Reading a minibinder's interface with CheW

The surface this binder covers on CheW, a chemotaxis protein from Halobacteriales, spans strands, loops and the end of a helix, mixing nonpolar side chains with charged ones. All structures and binding effects described here are computed, and none is measured.

Target sequence: MEVQETDTGDGTDGTESPEVAEGPTRQVVEFRLGEDYCAIDIDEVDSIVEIKKVTRIPRTPDSIDGVMDLRGETTAIINPRTFLGIDGDQPTSEEQNVLVLDRADDKQKIGIRVDEVLEVTTHPESRIDTDDDLSDLQTRGIEEEISRGIIRKPSGDALDLVVWIDIDVIIEQLK

Starting minibinder, 80 residues: GIFGGSKDEETFKKFMDDVEELFKKAEKDPSISNDEILDKLIDIVKKHYPGYDTSKLKSDALSYYYNPLYYFFYFLSYDN

This is the structural model for those sequences.
Amino acid sequence: MEVQETDTGDGTDGTESPEVAEGPTRQVVEFRLGEDYCAIDIDEVDSIVEIKKVTRIPRTPDSIDGVMDLRGETTAIINPRTFLGIDGDQPTSEEQNVLVLDRADDKQKIGIRVDEVLEVTTHPESRIDTDDDLSDLQTRGIEEEISRGIIRKPSGDALDLVVWIDIDVIIEQLK
Amino acid sequence: GIFGGSKDEETFKKFMDDVEELFKKAEKDPSISNDEILDKLIDIVKKHYPGYDTSKLKSDALSYYYNPLYYFFYFLSYDN
Repeated sequence: MEVQETDTGDGTDGTESPEVAEGPTRQVVEFRLGEDYCAIDIDEVDSIVEIKKVTRIPRTPDSIDGVMDLRGETTAIINPRTFLGIDGDQPTSEEQNVLVLDRADDKQKIGIRVDEVLEVTTHPESRIDTDDDLSDLQTRGIEEEISRGIIRKPSGDALDLVVWIDIDVIIEQLK
Repeated sequence: GIFGGSKDEETFKKFMDDVEELFKKAEKDPSISNDEILDKLIDIVKKHYPGYDTSKLKSDALSYYYNPLYYFFYFLSYDN
């Protein structure tokens, strides 16, 4: 006895909304610091390398890990976790990466130590909150000064929040 | 700067080994002044790079009150 009623047919609606045109977009490198998802503009990244031995420089701010040898030149390694309120050392150095920054005016190369590089993504600026209530940052303990905004990234039926970081603020605080 | 040329990677490694030894001592002993650490860093530069002009490294680094040991590396990389 077959039961297929199916339904076969169906009287579905046939109308679809037109695809909404998006305005300007931002292309970013996404990465992880602890449980936080972060991003910086792709134009600010020169290269992504695996972390190697970092020689600590004493008497520097907690945000300066030290210097790393990269192809015969020293690269200053910045640990941004102090700006994100991530205290303590969560050392899983096996998979950590360095985002080497593209800064034309600095002779000393600078790299950002991250727990995991995720992907390069493009987001419409309409999904980036830049001047609204940034209470999500305060809930995570993240200093508002280092944030350019929060990217609301679709993830299935939900939204992931990605902190869009202002590299210039981080570098300025190292002065 | 001082760190040109890939043929000198062995010299660079030995230089950084000496630097790391000094920095480990300095981290454990806050009574050692930055002035003294910079003198020792200059000795290490002279040991491994005897032709390098170190005459301004210390005074340039010390002009940065908060991070002179970091700026020592900045000037070592930048000058020349």

Each mutant is made from the current lead, the best design so far, and compared with it. Mutated residues always belong to the binder, and the partners they touch belong to the target.

Q: Loop residue Asn67 rests on target Pro61 and hydrogen-bonds to the Leu174 backbone, while Leu69, in helix 4, touches Pro58. Is p.Asn67Ser with p.Leu69Phe deleterious to binding?

A: Yes, it is predicted to be deleterious, and the starting design stays. Phe69 reaches target Pro58 and Arg59, but Ser67 only grazes that loop. Losing the bond to Leu174 may be the cost.

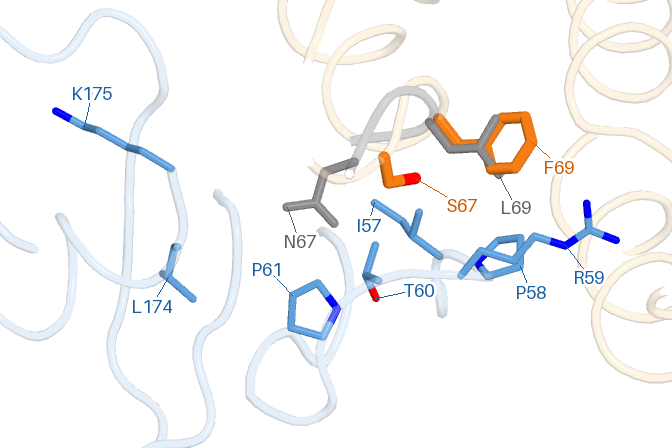
Mutations p.Asn67Ser and p.Leu69Phe, old side chains gray and new ones orange, appear with target Pro58, Arg59, Pro61 and Leu174 in blue. Only one of the repeated predictions is pictured each time, with dashes for its possible hydrogen bonds; some don't hold up in repeat predictions, and the text doesn't count them.

Q: Met16, in helix 1, lies against target Thr55, and loop residue Tyr78 against Lys107. At your best estimate, does p.Met16Glu with p.Tyr78His strengthen, weaken or preserve binding?

A: Weakens, by this estimate, so neither is kept. Glu16 finds no lasting partner, His78 meets target Glu73, and the binder shifts, losing contacts made by its Phe3, Phe12 and Asn34. A charged glutamate plausibly replaces methionine's nonpolar packing poorly.

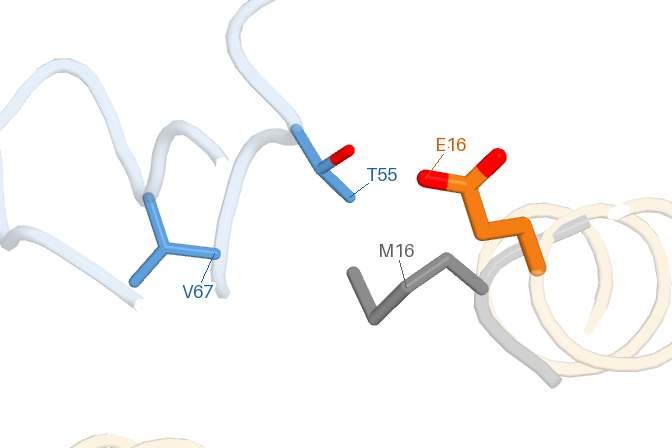
Mutation p.Met16Glu is shown with target Thr55 and Val67.

Q: In helix 4, Leu69 touches target Pro58 and Tyr70 touches Ala76. If the current lead acquires p.Leu69Phe and p.Tyr70Phe, which direction would binding move?

A: Upward, by a large predicted margin, and this becomes the current lead. Phe69 lies on target Ile57 and Arg59, while Phe70 settles among Ile57, Ile64, Val67, Ala76 and Leu174. The binder repositions, and its Tyr64 and Tyr65 gain hydrogen bonds to target Gln108 and Lys175. Burying a hydroxyl without a partner is costly, so removing it probably suits this nonpolar patch, though neither mutation is tested alone.

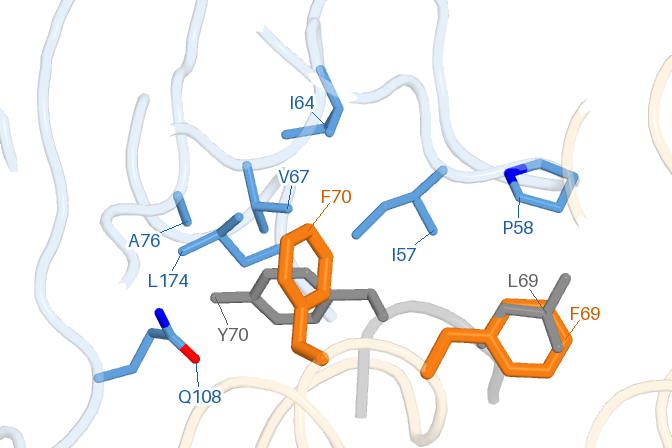
Mutations p.Tyr70Phe and p.Leu69Phe are shown with target Ile57, Ile64, Val67, Ala76 and Leu174.

Q: Phe23, in helix 1, covers target Ile57 and Pro58, and Ile37, in helix 2, just brushes Arg59. Consider p.Phe23Met with p.Ile37Val: worth it?

A: Probably not; binding is predicted to fall sharply, and the pair is dropped. The model cannot place this mutant reliably, so there are no new contacts to read. One guess is that flexible methionine cannot replace a flat ring against proline.

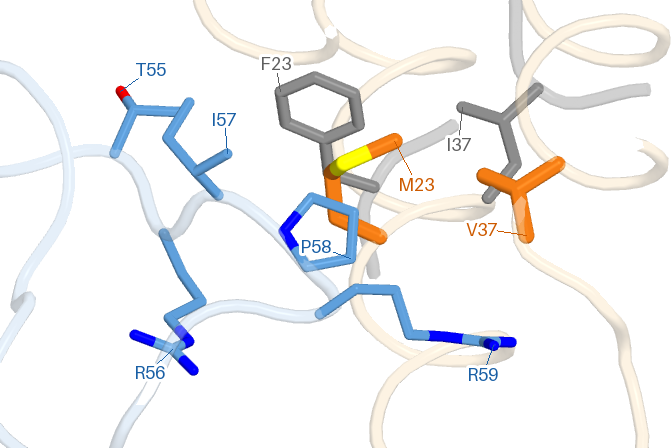
Mutations p.Phe23Met and p.Ile37Val are shown with target Ile57, Pro58 and Arg59.

Q: Phe23 still covers target Ile57 and Pro58, and loop residue Tyr74 leans on Lys107. Evaluate p.Phe23Tyr with p.Tyr74His: better binder, worse binder, or equivalent?

A: A worse binder, as modelled, and the current lead stands. Both new residues keep the old partners, and His74 adds a hydrogen bond to the Lys107 backbone, but binder Phe69 loses target Ile57. The extra hydroxyl on Tyr23 may disturb nearby packing, although the contacts explain little here.

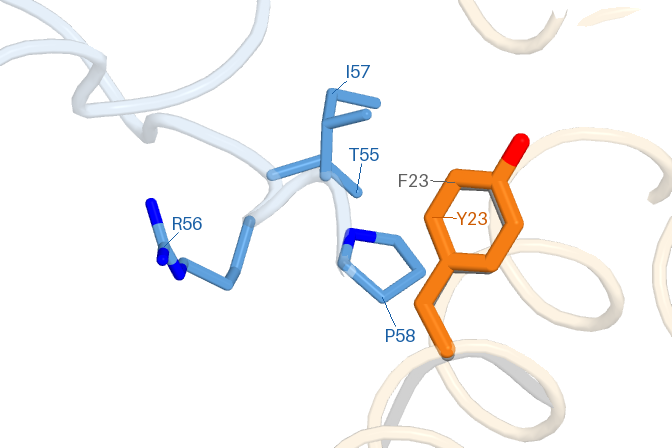
Mutation p.Phe23Tyr is shown with target Thr55, Arg56, Ile57 and Pro58.

Q: Glu20, in helix 1, forms a salt bridge with target Lys53 and touches Thr55, while Ile37 skims Arg59. Is p.Glu20Leu with p.Ile37Tyr deleterious to binding?

A: Yes, severely so in the prediction, and both are discarded. Tyr37 gains packing on target Pro58 and Arg59, but Leu20 hardly reaches Thr55, and binder Met16, Phe73 and Tyr78 each lose an interaction. The missing charge pair and the bulky new ring may both contribute.

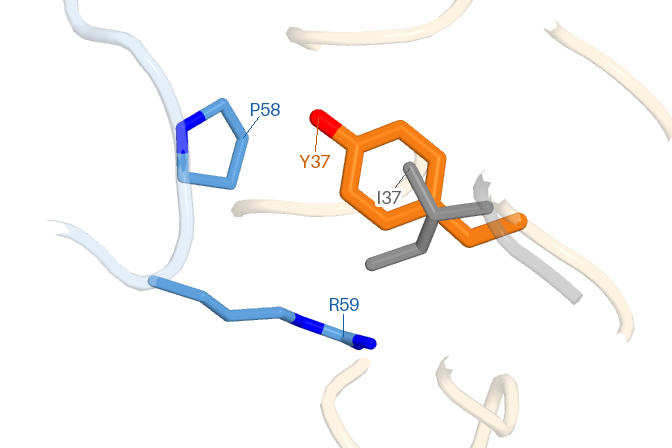
Mutation p.Ile37Tyr is shown with target Pro58 and Arg59.

Q: Ile37 skims target Arg59, while Tyr78 lies against Asp69 and Gly72 and hydrogen-bonds to both. Would you estimate that p.Ile37Leu with p.Tyr78Phe strengthens, weakens or preserves binding?

A: Weakens it greatly, by this estimate, so the current lead holds. Leu37 makes only glancing contact, and Phe78 has no stable partner. The tyrosine hydroxyl probably secures this end of the binder to the carboxylate of target Asp69, which phenylalanine cannot do.

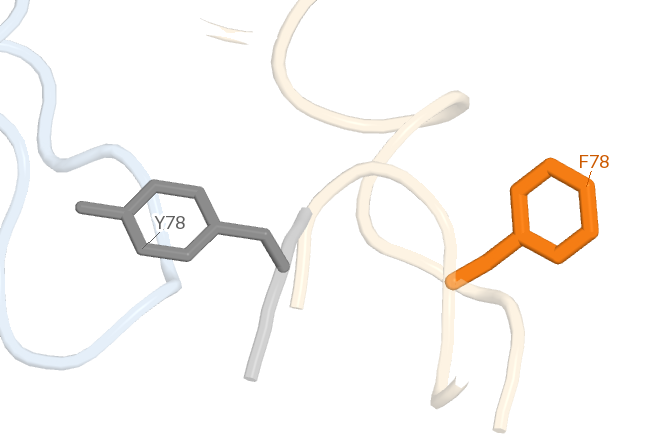
Mutation p.Tyr78Phe is shown with the old binder laid onto the new pose and no target residue near enough to draw.

Q: Loop residue Tyr66 hydrogen-bonds to target Asp106 and touches Gln108, Ile171 and Leu174. Phe73, in helix 4, covers Ile57, Val67 and Thr74. Supposing the current lead takes on p.Tyr66His and p.Phe73Leu, where would binding go?

A: Steeply downward, the prediction says, and neither is retained. His66 bonds to the target backbone at Leu174 and Lys175, but Leu73 scarcely reaches the old partners, and binder Tyr64 and Tyr65 lose their hydrogen bonds. Both replacements are smaller and likely leave this surface underfilled.

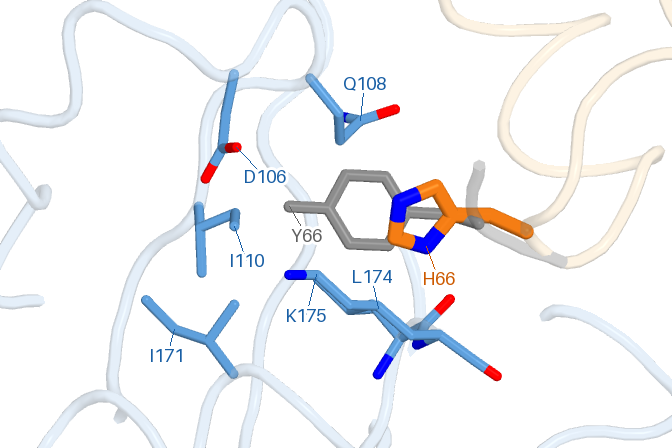
Mutation p.Tyr66His is shown with target Asp106, Gln108, Ile171, Leu174 and Lys175.

Q: In the binder's last loop, Tyr74 leans on target Lys107, and Leu76 has no regular partner. How about p.Tyr74Lys with p.Leu76Lys: worth it?

A: Probably, yes. A gain in binding is predicted, and this mutant becomes the current lead. Lys74 only brushes target Asp106 and Gln108, and Lys76 brushes Arg71, Gly72 and Glu73. Binder Ser77 gains a backbone bond to target Gly72, and binder Tyr78 reaches Arg71, though some other contacts go. The lysines may help by resettling the loop or by attracting nearby acidic groups.

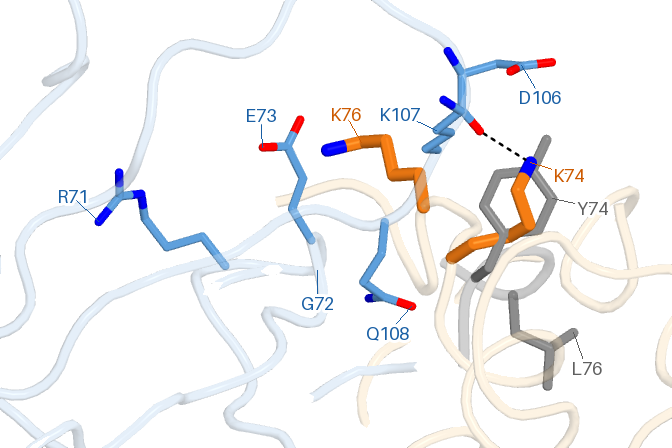
Mutations p.Tyr74Lys and p.Leu76Lys are shown with target Gly72, Glu73, Asp106 and Lys107.

Q: Glu20 pairs with target Lys53 and touches Thr55, while Phe73 covers Ile57, Val67 and Thr74. Evaluate p.Glu20His with p.Phe73Trp: better, worse, or equivalent?

A: A far worse binder by prediction, and it is set aside. No trustworthy bound arrangement emerges, so contacts cannot tell us why. Histidine lacks the negative charge for the salt bridge, and tryptophan may be too large for the site.

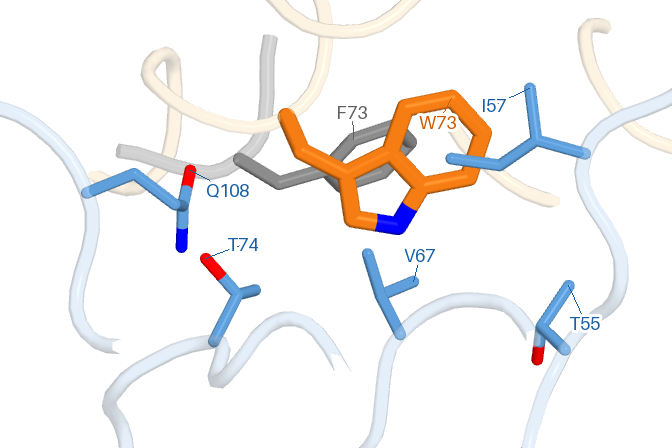
Mutation p.Phe73Trp is shown with target Ile57, Val67 and Thr74.

Q: Loop residue Tyr65 lies along target Lys107 and Lys175, hydrogen-bonding to the latter, while Lys76 grazes Arg71 through Glu73. Is p.Tyr65His with p.Lys76Leu deleterious to binding?

A: Yes, deleterious as computed, leaving the current lead in place. His65 retains only packing on Lys175, Leu76 has no consistent contact, and binder Ser77 loses its backbone bond to target Gly72. Histidine is perhaps too short to span both lysines, and restoring Leu76 may undo part of the earlier gain.

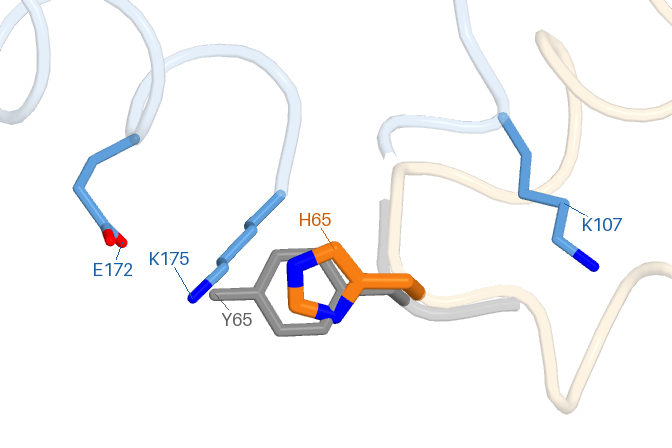
Mutation p.Tyr65His is shown with target Lys107, Glu172 and Lys175.

Q: Tyr65 spans those same target lysines, and Tyr78 engages Asp69, Arg71 and Gly72. What is your estimate for p.Tyr65Pro with p.Tyr78Glu: is binding strengthened, weakened or preserved?

A: Much weakened, by this estimate, and the pair is rejected. Pro65 touches only Lys107, and Glu78 holds on to nothing. Proline cannot supply tyrosine's hydrogen bond, and glutamate is plausibly repelled by target Asp69.

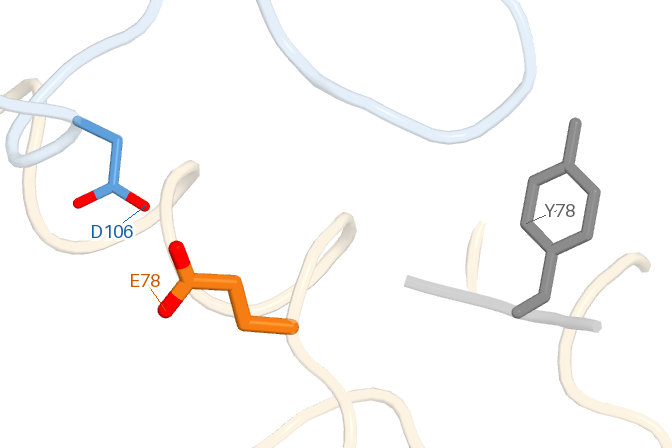
Mutation p.Tyr78Glu is shown with target Asp106, the old binder laid onto the new pose.

Q: Loop residue Tyr64 hydrogen-bonds to target Gln108, while Lys76 lightly meets Arg71 through Glu73. If the current lead acquires p.Tyr64Gln and p.Lys76Asn, which way would binding move?

A: Far downward, according to the model, so neither carries forward. Asn76 bonds to the target Gly72 backbone, but Gln64 loses its partner, and binder Tyr66 and Asn67 give up contacts with target Ile171 and Leu174, respectively. Tyr64 may help brace that whole loop.

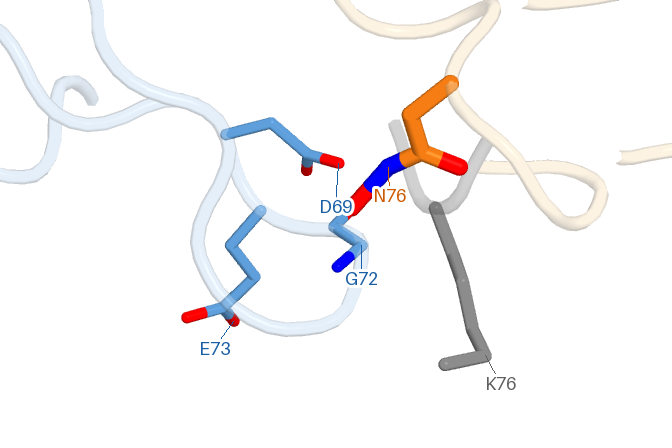
Mutation p.Lys76Asn is shown with target Asp69, Gly72 and Glu73, the old binder laid onto the new pose.

Q: Asn34, in helix 2, hydrogen-bonds to target Arg59, and Lys74 grazes Asp106 and Gln108. Think about p.Asn34Gln with p.Lys74His: worth it?

A: Not for binding; little change is expected, and the current lead remains. Gln34 loses Arg59, while His74 settles against target Lys107 and Gln108. The loss and gain may cancel, or both positions may be tolerant.

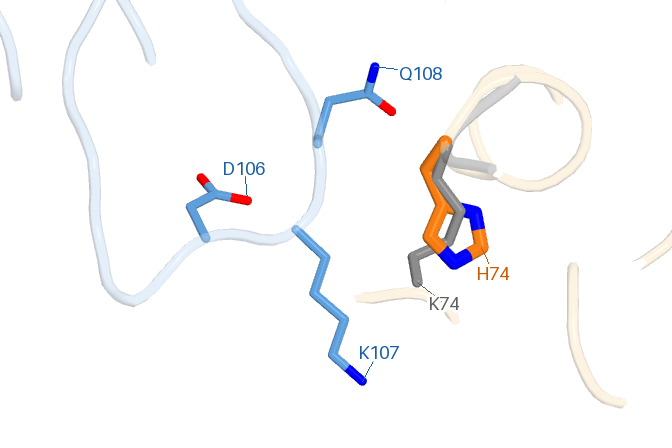
Mutation p.Lys74His is shown with target Asp106, Lys107 and Gln108.

Q: Phe12, in helix 1, rests on target Asp69, and Tyr65 spans Lys107 and Lys175. Evaluate p.Phe12Leu with p.Tyr65Asn: better binder, worse binder, or equivalent?

A: A much worse binder, as predicted, and it is not kept. The binder shifts, Leu12 has no dependable contact, and Asn65 hardly reaches Lys175. The smaller side chains probably cannot bridge the gaps the rings fill.

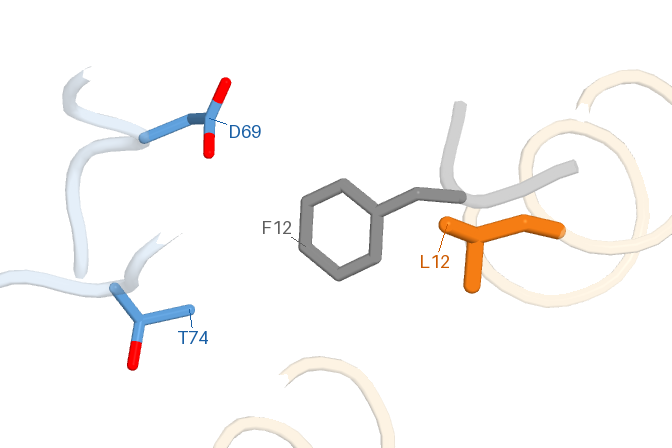
Mutation p.Phe12Leu is shown with target Asp69 and Thr74.

The best design overall carries p.Leu69Phe, p.Tyr70Phe, p.Tyr74Lys and p.Leu76Lys. It is predicted to bind far better than the start, with a confidently modelled interface.

Final sequence: GIFGGSKDEETFKKFMDDVEELFKKAEKDPSISNDEILDKLIDIVKKHYPGYDTSKLKSDALSYYYNPFFYFFKFKSYDN

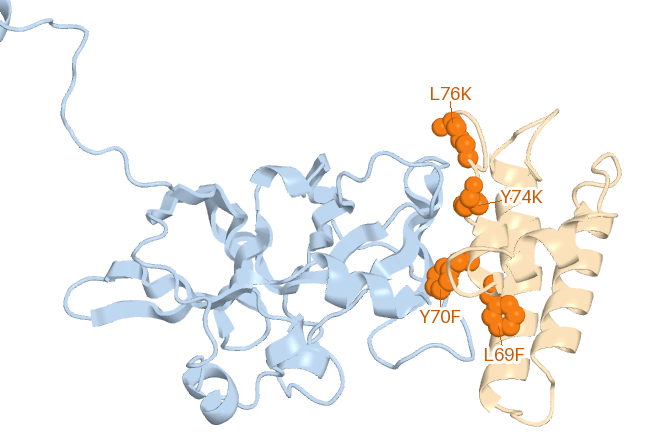
The whole final complex shows the target in pale blue, the binder in pale orange, and side chains that differ from the start as orange spheres.

What does this target want? Because mutations come in pairs, each position's share is inferred. At the center, the predictions favor phenylalanines at binder positions 23, 69, 70 and 73, gathered around target Ile57 and its nonpolar neighbors. At the polar rim they favor tyrosines at binder positions 64, 65, 66 and 78, combining packing with hydrogen bonds to target Gln108, Lys175 and Asp69. They also favor keeping binder Glu20 opposite target Lys53, and lysines at binder positions 74 and 76, though histidine may serve at 74.

The predictions disfavor mutants that shrink or enlarge the central rings, replace the rim tyrosines, remove the Glu20 charge or exchange binder Ile37. In short, they favor bare rings where the target is nonpolar and hydroxyl-bearing rings where it offers a hydrogen-bonding partner.